Single and paired changes in a nanobody against a monooxygenase

Target, a monooxygenase or one domain of it: MSATAANVYIALQNNDDTRPIIDAITEANPHAVVSQFPAMVKIDAPGHLTIVRELVAGKLGRDWDLQEIHLNLISLCGNIDEDEDAFTLRWNA

Starting nanobody: QVQLVETGGGLVQPGGSLRLSCTASGFTFSNAWMHWVRQAPGKGLEWLSGIWPDGSRTFYADSVKGRFTISRDNAKNTLYLQMNSLQPDDTAVYFCAKFGDPDNPEAEDYWGQGTQVTVSS

The site is mostly a surface of strands, including the target's Tyr9, Met40, Lys42 and Ile74 to Leu76. The binder meets it with all three CDR loops and with framework Trp47, which rests on target Ala39, Met40 and Ile74. Numbering runs sequentially along each chain and follows no antibody scheme. All structures and binding outcomes here are computed, and none is measured. Each mutant is compared with its parent, the best design so far.

The first mutant is Trp33→Phe in CDR1, where the tryptophan lies against target Ser75 and Leu76. Predicted affinity increases. Phenylalanine keeps those contacts, and hydrogen bonds appear from binder Trp52 to the backbone of target Ile74 and from the backbone of binder Tyr60 to target Gln13. The smaller ring may let its neighbours settle closer. This mutant becomes the parent.

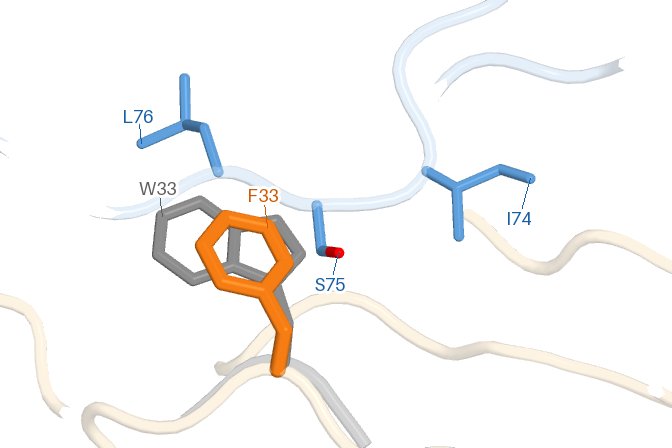
Trp33→Phe beside target Ile74, Ser75 and Leu76, with the old side chain gray, the new one orange and the target's residues blue. Only one of the repeated predictions is pictured each time, with dashes for its possible hydrogen bonds; a bond that most other predictions lack is treated as absent in the text.

Phe99→Leu alters a CDR3 residue that leans on target Tyr9 and Lys42 and hydrogen-bonds to Tyr9 through its backbone. The modelled interaction is about as strong as before, and the parent stays. Leucine holds on to Tyr9 but leaves Lys42, which also loses its salt bridge with binder Asp109. A new contact between binder Arg57 and target His70 may offset these losses.

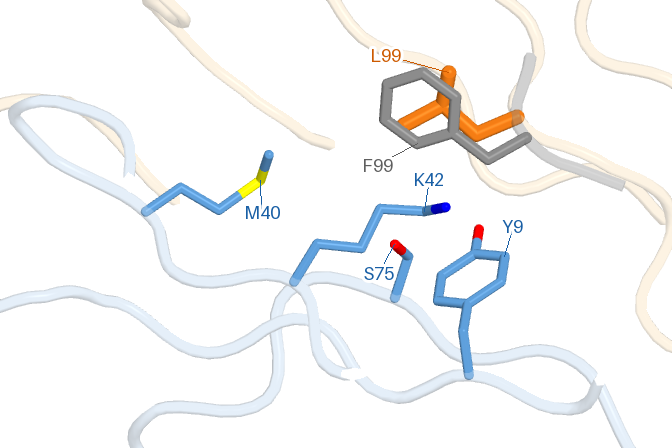
Phe99→Leu with target Tyr9, Met40, Lys42 and Ser75.

His35→Asp/Pro102→Asn changes CDR1 and CDR3 together. The histidine hydrogen-bonds to target Ser75, while the proline only grazes target Cys77, Asn79 and Trp91. The pair is expected to help. Asp35 gives up the Ser75 bond, but Asn102 bonds to the backbone of target Gly78, and framework Leu45 reaches target Phe37. An amide can offer exposed backbone a polar partner, as a proline ring cannot, though this mutant does not separate the two changes. Both are carried forward.

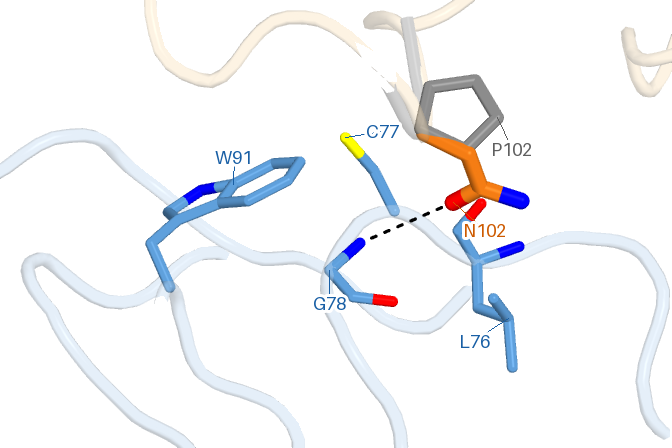
Pro102→Asn near target Leu76, Cys77, Gly78 and Trp91.

In CDR2, Trp52→His replaces a ring that covers target His70 and Leu73 and hydrogen-bonds to the Leu73 backbone. Predicted affinity decreases sharply. Histidine preserves the bond but loses the packing, and a new contact between binder Glu46 and target Pro38 does not compensate. The broad face of the indole seems to supply something the hydrogen bond alone cannot.

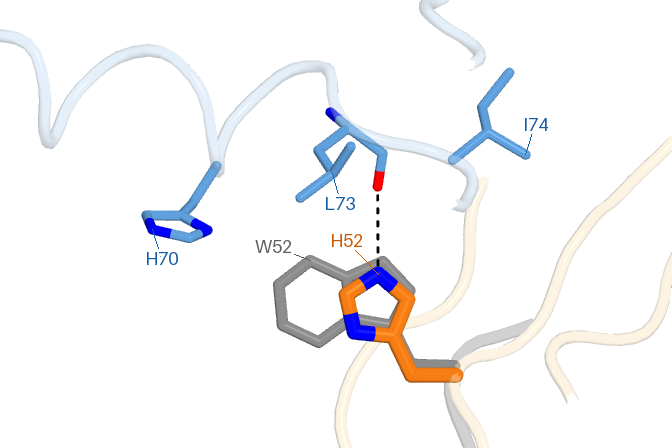
Trp52→His with target His70, Leu73 and Ile74.

Phe33→Tyr adds a hydroxyl to the ring resting on target Ser75 and Leu76. The modelled interaction gets weaker. Tyrosine touches Ser75 but no longer Leu76, although binder Phe59 picks up target Gln13. The longer, more polar side chain probably fits less comfortably against this strand.

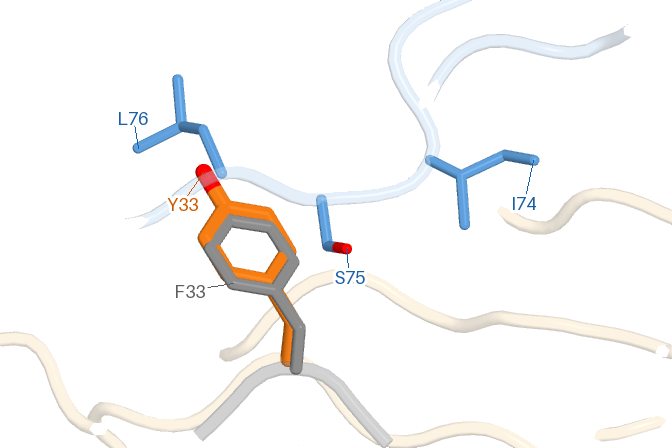
Phe33→Tyr alongside target Ile74, Ser75 and Leu76.

In Phe59→Leu/Asn102→Phe, the original CDR2 ring lies over target Asn72, Leu73 and Ile74, and the asparagine bonds to the backbone of target Gly78. Together the changes are expected to hurt badly. Leu59 trades Ile74 for target Gln13, and Phe102 exchanges the hydrogen bond for contact with target Leu76 and Ile80. Binder Trp47 also leaves target Phe37 for Gln13. The added hydrophobic contact apparently fails to repay what is displaced, but either change could be responsible.

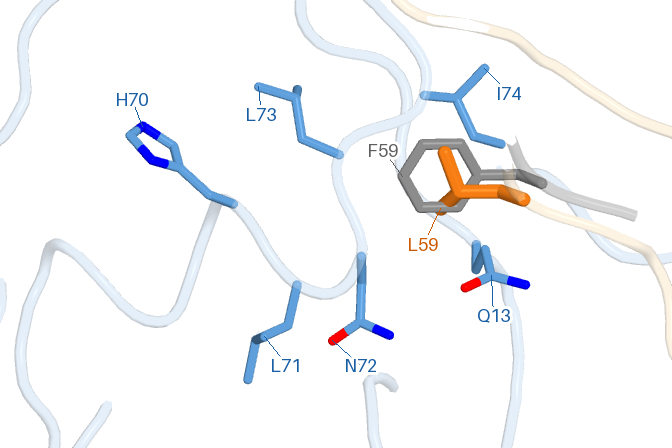
Phe59→Leu with target Gln13 and the stretch from His70 to Ile74.

Phe99→Met/Asn104→Ser lies wholly in CDR3. In this parent the phenylalanine sits among target Tyr9, Met40 and Lys42, while the asparagine has no lasting partner. Predicted affinity decreases. Met99 retains only the backbone bond to Tyr9, and Ser104 just brushes target Trp91. Binder Gly100 and Asp101 gain backbone hydrogen bonds, but the bond to target Gly78 and the framework contacts with target Phe37 disappear. A flexible chain may be a poor substitute for the flat ring, although the serine's share is unknown.

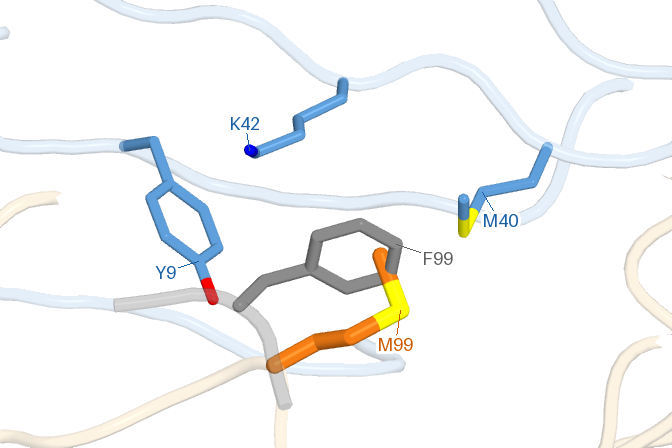
Phe99→Met among target Tyr9, Met40 and Lys42.

Trp52→Val puts a short, branched side chain where the indole meets target His70 and Leu73. The modelled interaction gets much weaker. No reliable pose emerges, so there are no new contacts to read. Valine is hydrophobic, but presumably too short to cover this patch, and its side chain cannot hydrogen-bond.

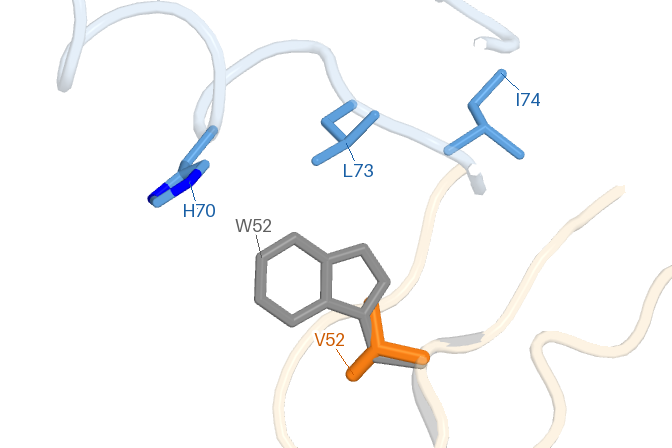
Trp52→Val laid onto the parent's pose, with target His70, Leu73 and Ile74.

Phe33→Tyr/Asn102→Gly changes the ring on target Ser75 and Leu76 along with the amide bonded to target Gly78. A large decrease in predicted affinity follows. Tyr33 keeps the ring's contacts this time, whereas Gly102 loses the bond and only skims the surface. Since tyrosine alone costs less, removing the asparagine side chain probably adds to the damage, perhaps by loosening CDR3.

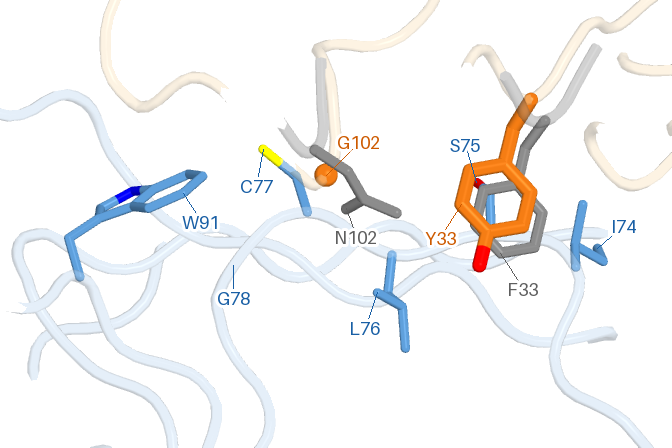
Phe33→Tyr/Asn102→Gly with target Ile74 to Gly78 and Trp91.

Arg57→Val/Pro105→Leu replaces a CDR2 arginine at the fringe of target His70 and Leu71 and a CDR3 proline set against target Trp91. This combination is expected to hurt greatly. The mutant cannot be placed on the target with confidence, so contacts offer no explanation. Proline's rigidity may help shape CDR3, but neither change is tested alone.

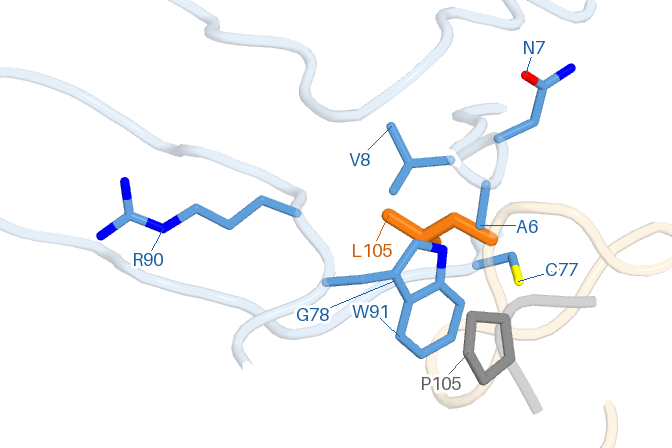
Pro105→Leu laid onto the parent's pose, near target residues including Ala6, Asn7, Cys77 and Trp91.

Asp103→Trp brings a large aromatic group to a CDR3 position with no stable target contact. Predicted affinity decreases steeply. The tryptophan scarcely reaches target Trp91, and binder Phe59 gains target Gln13. These contacts do not explain the loss; possibly the aspartate supports the conformation of the loop.

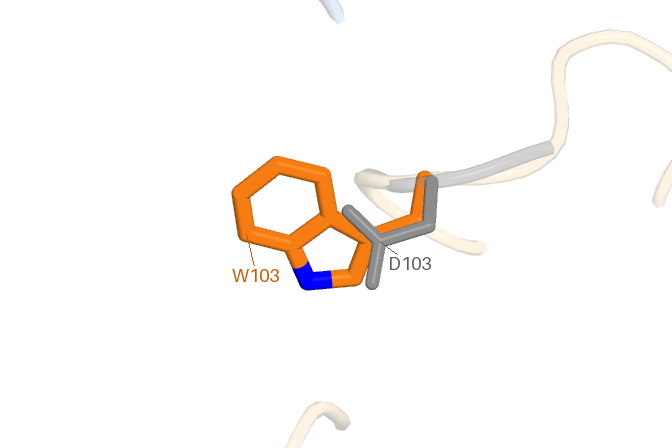
Asp103→Trp, with no target residue near enough to be drawn.

Phe99→Leu returns, now in a parent carrying Asp35 and Asn102, where the ring contacts target Tyr9, Met40 and Lys42. Here the modelled interaction gets far weaker. Leucine touches only Lys42, the backbone bond to Tyr9 is gone, and binder Phe33 slips off target Leu76. The same change was neutral earlier, which suggests that the interface has come to rely more on this ring. Tolerance in one parent need not transfer to another.

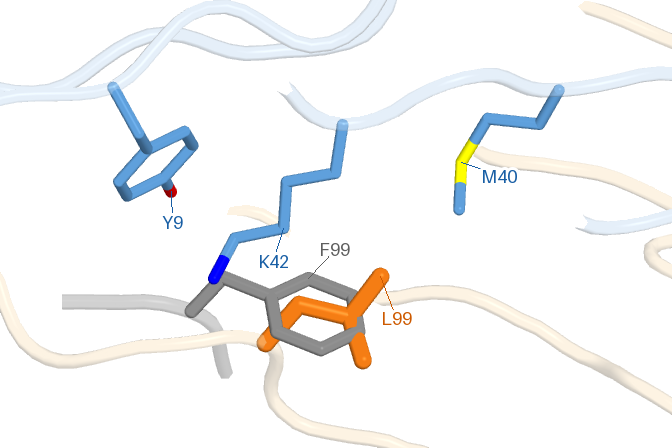
Phe99→Leu beside target Tyr9, Met40 and Lys42.

Trp52→Ala/Asn102→Leu removes the indole on target His70 and Leu73 and the amide that bonds to target Gly78. Predicted affinity decreases by a wide margin, and the binder finds no dependable pose. Neither new side chain can hydrogen-bond. Given the other changes at binder position 52, losing the tryptophan could be enough, so little can be concluded about the leucine.

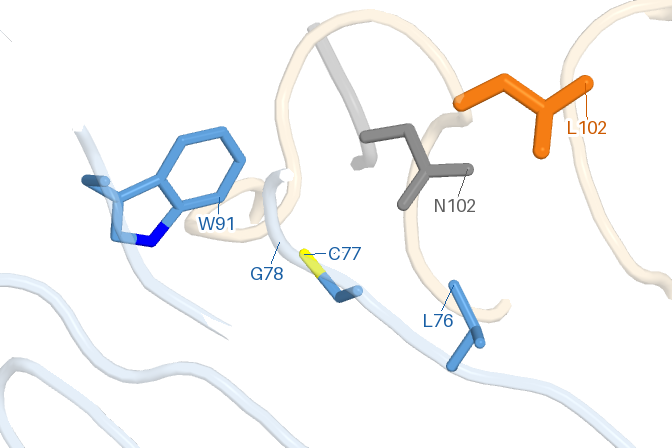
Asn102→Leu laid onto the parent's pose, with target Leu76, Cys77, Gly78 and Trp91.

Trp52→Gln swaps the ring over target His70 and Leu73 for a flexible amide. The change is expected to hurt severely, and the placement of the binder is again uncertain. Glutamine could in principle donate the hydrogen bond to the Leu73 backbone. Like histidine, valine and alanine, however, it lacks the large aromatic surface that this patch appears to need.

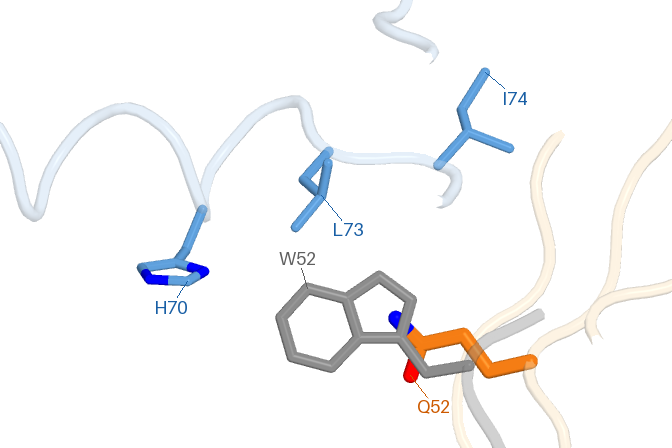
Trp52→Gln near target His70, Leu73 and Ile74.

Glu106→Tyr changes a CDR3 residue that makes no consistent contact with the target. The modelled interaction gets stronger. Tyrosine lies along target Thr4, Ala5 and Ala6, while the neighbouring binder Pro105 gains contact with Ala6 and a backbone-to-backbone hydrogen bond with target Asn7. These small, uncharged loop residues probably suit a flat ring better than a carboxylate. Tyr106 joins the parent.

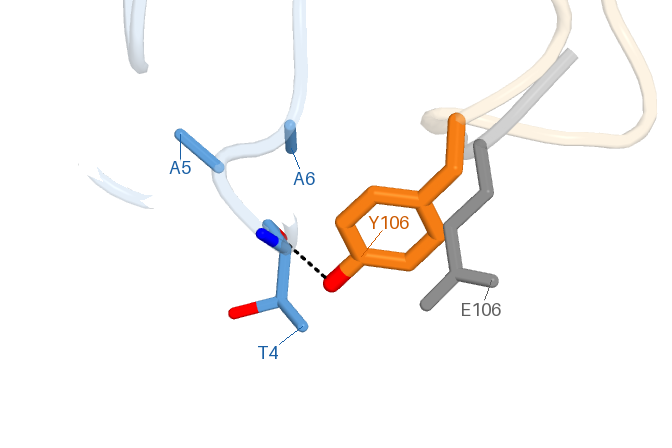
Glu106→Tyr with target Thr4, Ala5 and Ala6.

Asp109→Asn neutralizes the CDR3 residue that forms a salt bridge with target Lys42. Predicted affinity decreases greatly, with no trustworthy pose to inspect. Because the two side chains are nearly the same shape, the lost charge is the likely cause. The first Phe99→Leu mutant shed this bridge without a net cost, so its value may depend on the parent, or the aspartate may also help organize the loop.

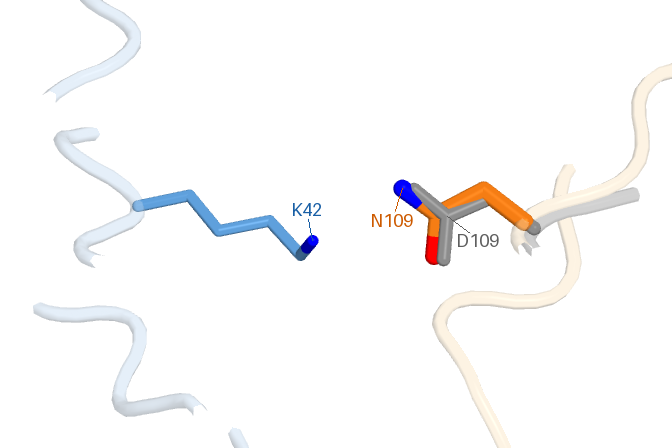
Asp109→Asn beside target Lys42.

Asp35→His restores the starting residue where the aspartate only lightly touches target Ile74. The reversal is expected to hurt. Histidine regains its hydrogen bond to target Ser75, yet binder Leu45 loses target Phe37. This isolates a benefit of Asp35 in the present parent, probably an indirect one: the smaller residue may let the framework sit closer to the target.

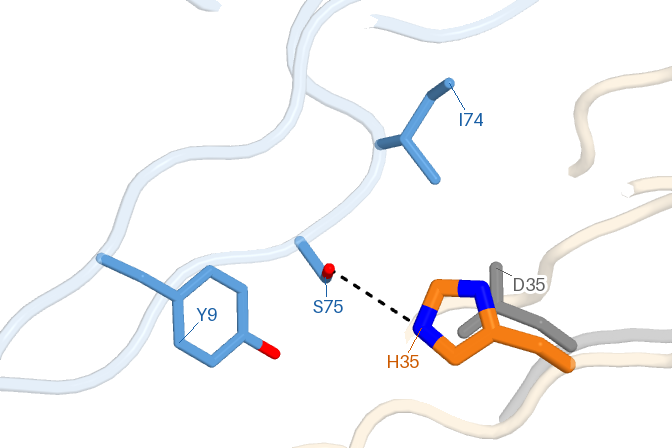
Asp35→His with target Tyr9, Ile74 and Ser75.

Gly100→Ala/Tyr106→Met alters a CDR3 glycine in marginal contact with target Tyr9 and Cys77, and the ring spanning target Thr4 to Ala6. The modelled interaction gets very much weaker. Methionine reaches only Ala6. Ala100 makes a backbone bond to Tyr9 while binder Phe99 loses its own, binder Phe33 leaves target Leu76, and binder Asn102 moves from Cys77 to target Trp91. Reduced coverage and a shifted CDR3 may both contribute, and the two changes cannot be told apart.

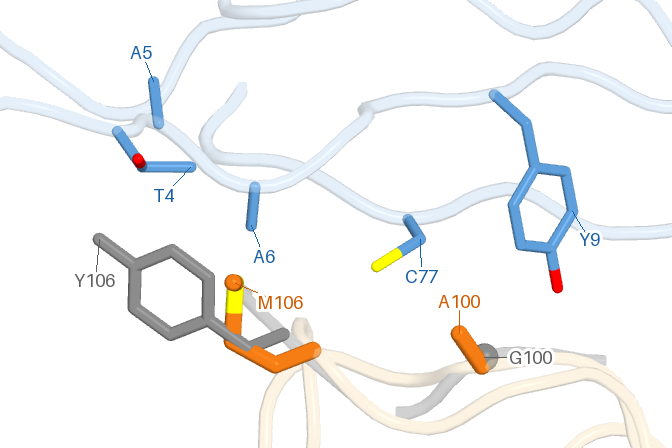
Gly100→Ala/Tyr106→Met with target Thr4, Ala5, Ala6, Tyr9 and Cys77.

The best design overall carries Trp33→Phe/His35→Asp/Pro102→Asn/Glu106→Tyr. Its predicted affinity is far higher than that of the starting nanobody, with moderate confidence in the modelled interface.

Final nanobody: QVQLVETGGGLVQPGGSLRLSCTASGFTFSNAFMDWVRQAPGKGLEWLSGIWPDGSRTFYADSVKGRFTISRDNAKNTLYLQMNSLQPDDTAVYFCAKFGDNDNPYAEDYWGQGTQVTVSS

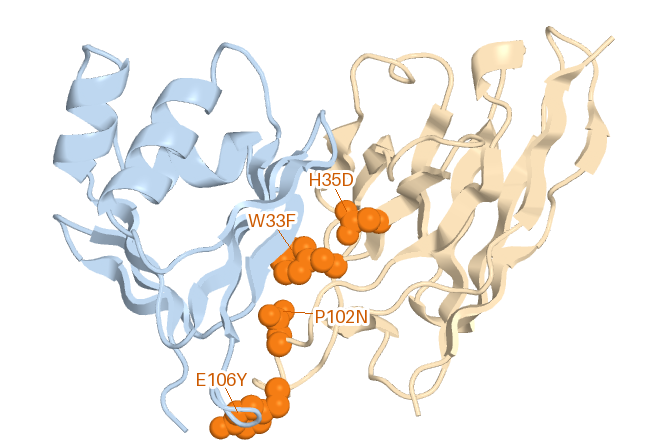
The whole final complex, with the target pale blue, the binder pale orange and the side chains that differ from the start as orange spheres.

Against this target, the predictions favor aromatic side chains matched in size to each patch. The binder does best with Trp52 on target Leu73 and its backbone, Phe33 on target Ser75 and Leu76, Phe99 among target Tyr9, Met40 and Lys42, and Tyr106 along target Thr4 to Ala6. Binder Leu45, Trp47, Phe59 and Pro105 complete the packing, though none is tested alone. At the binder's polar positions, the predictions favor a negative charge at 109 opposite target Lys42, aspartate over histidine at 35, and, on evidence from paired changes only, asparagine at 102, which ends up against target Cys77.

They disfavor smaller side chains at binder position 52, a hydroxyl on the ring at 33, aliphatic replacements at 99, a neutral amide at 109 and a bulky ring at 103. They also give little reason to accept a new hydrogen bond at the price of existing hydrophobic packing.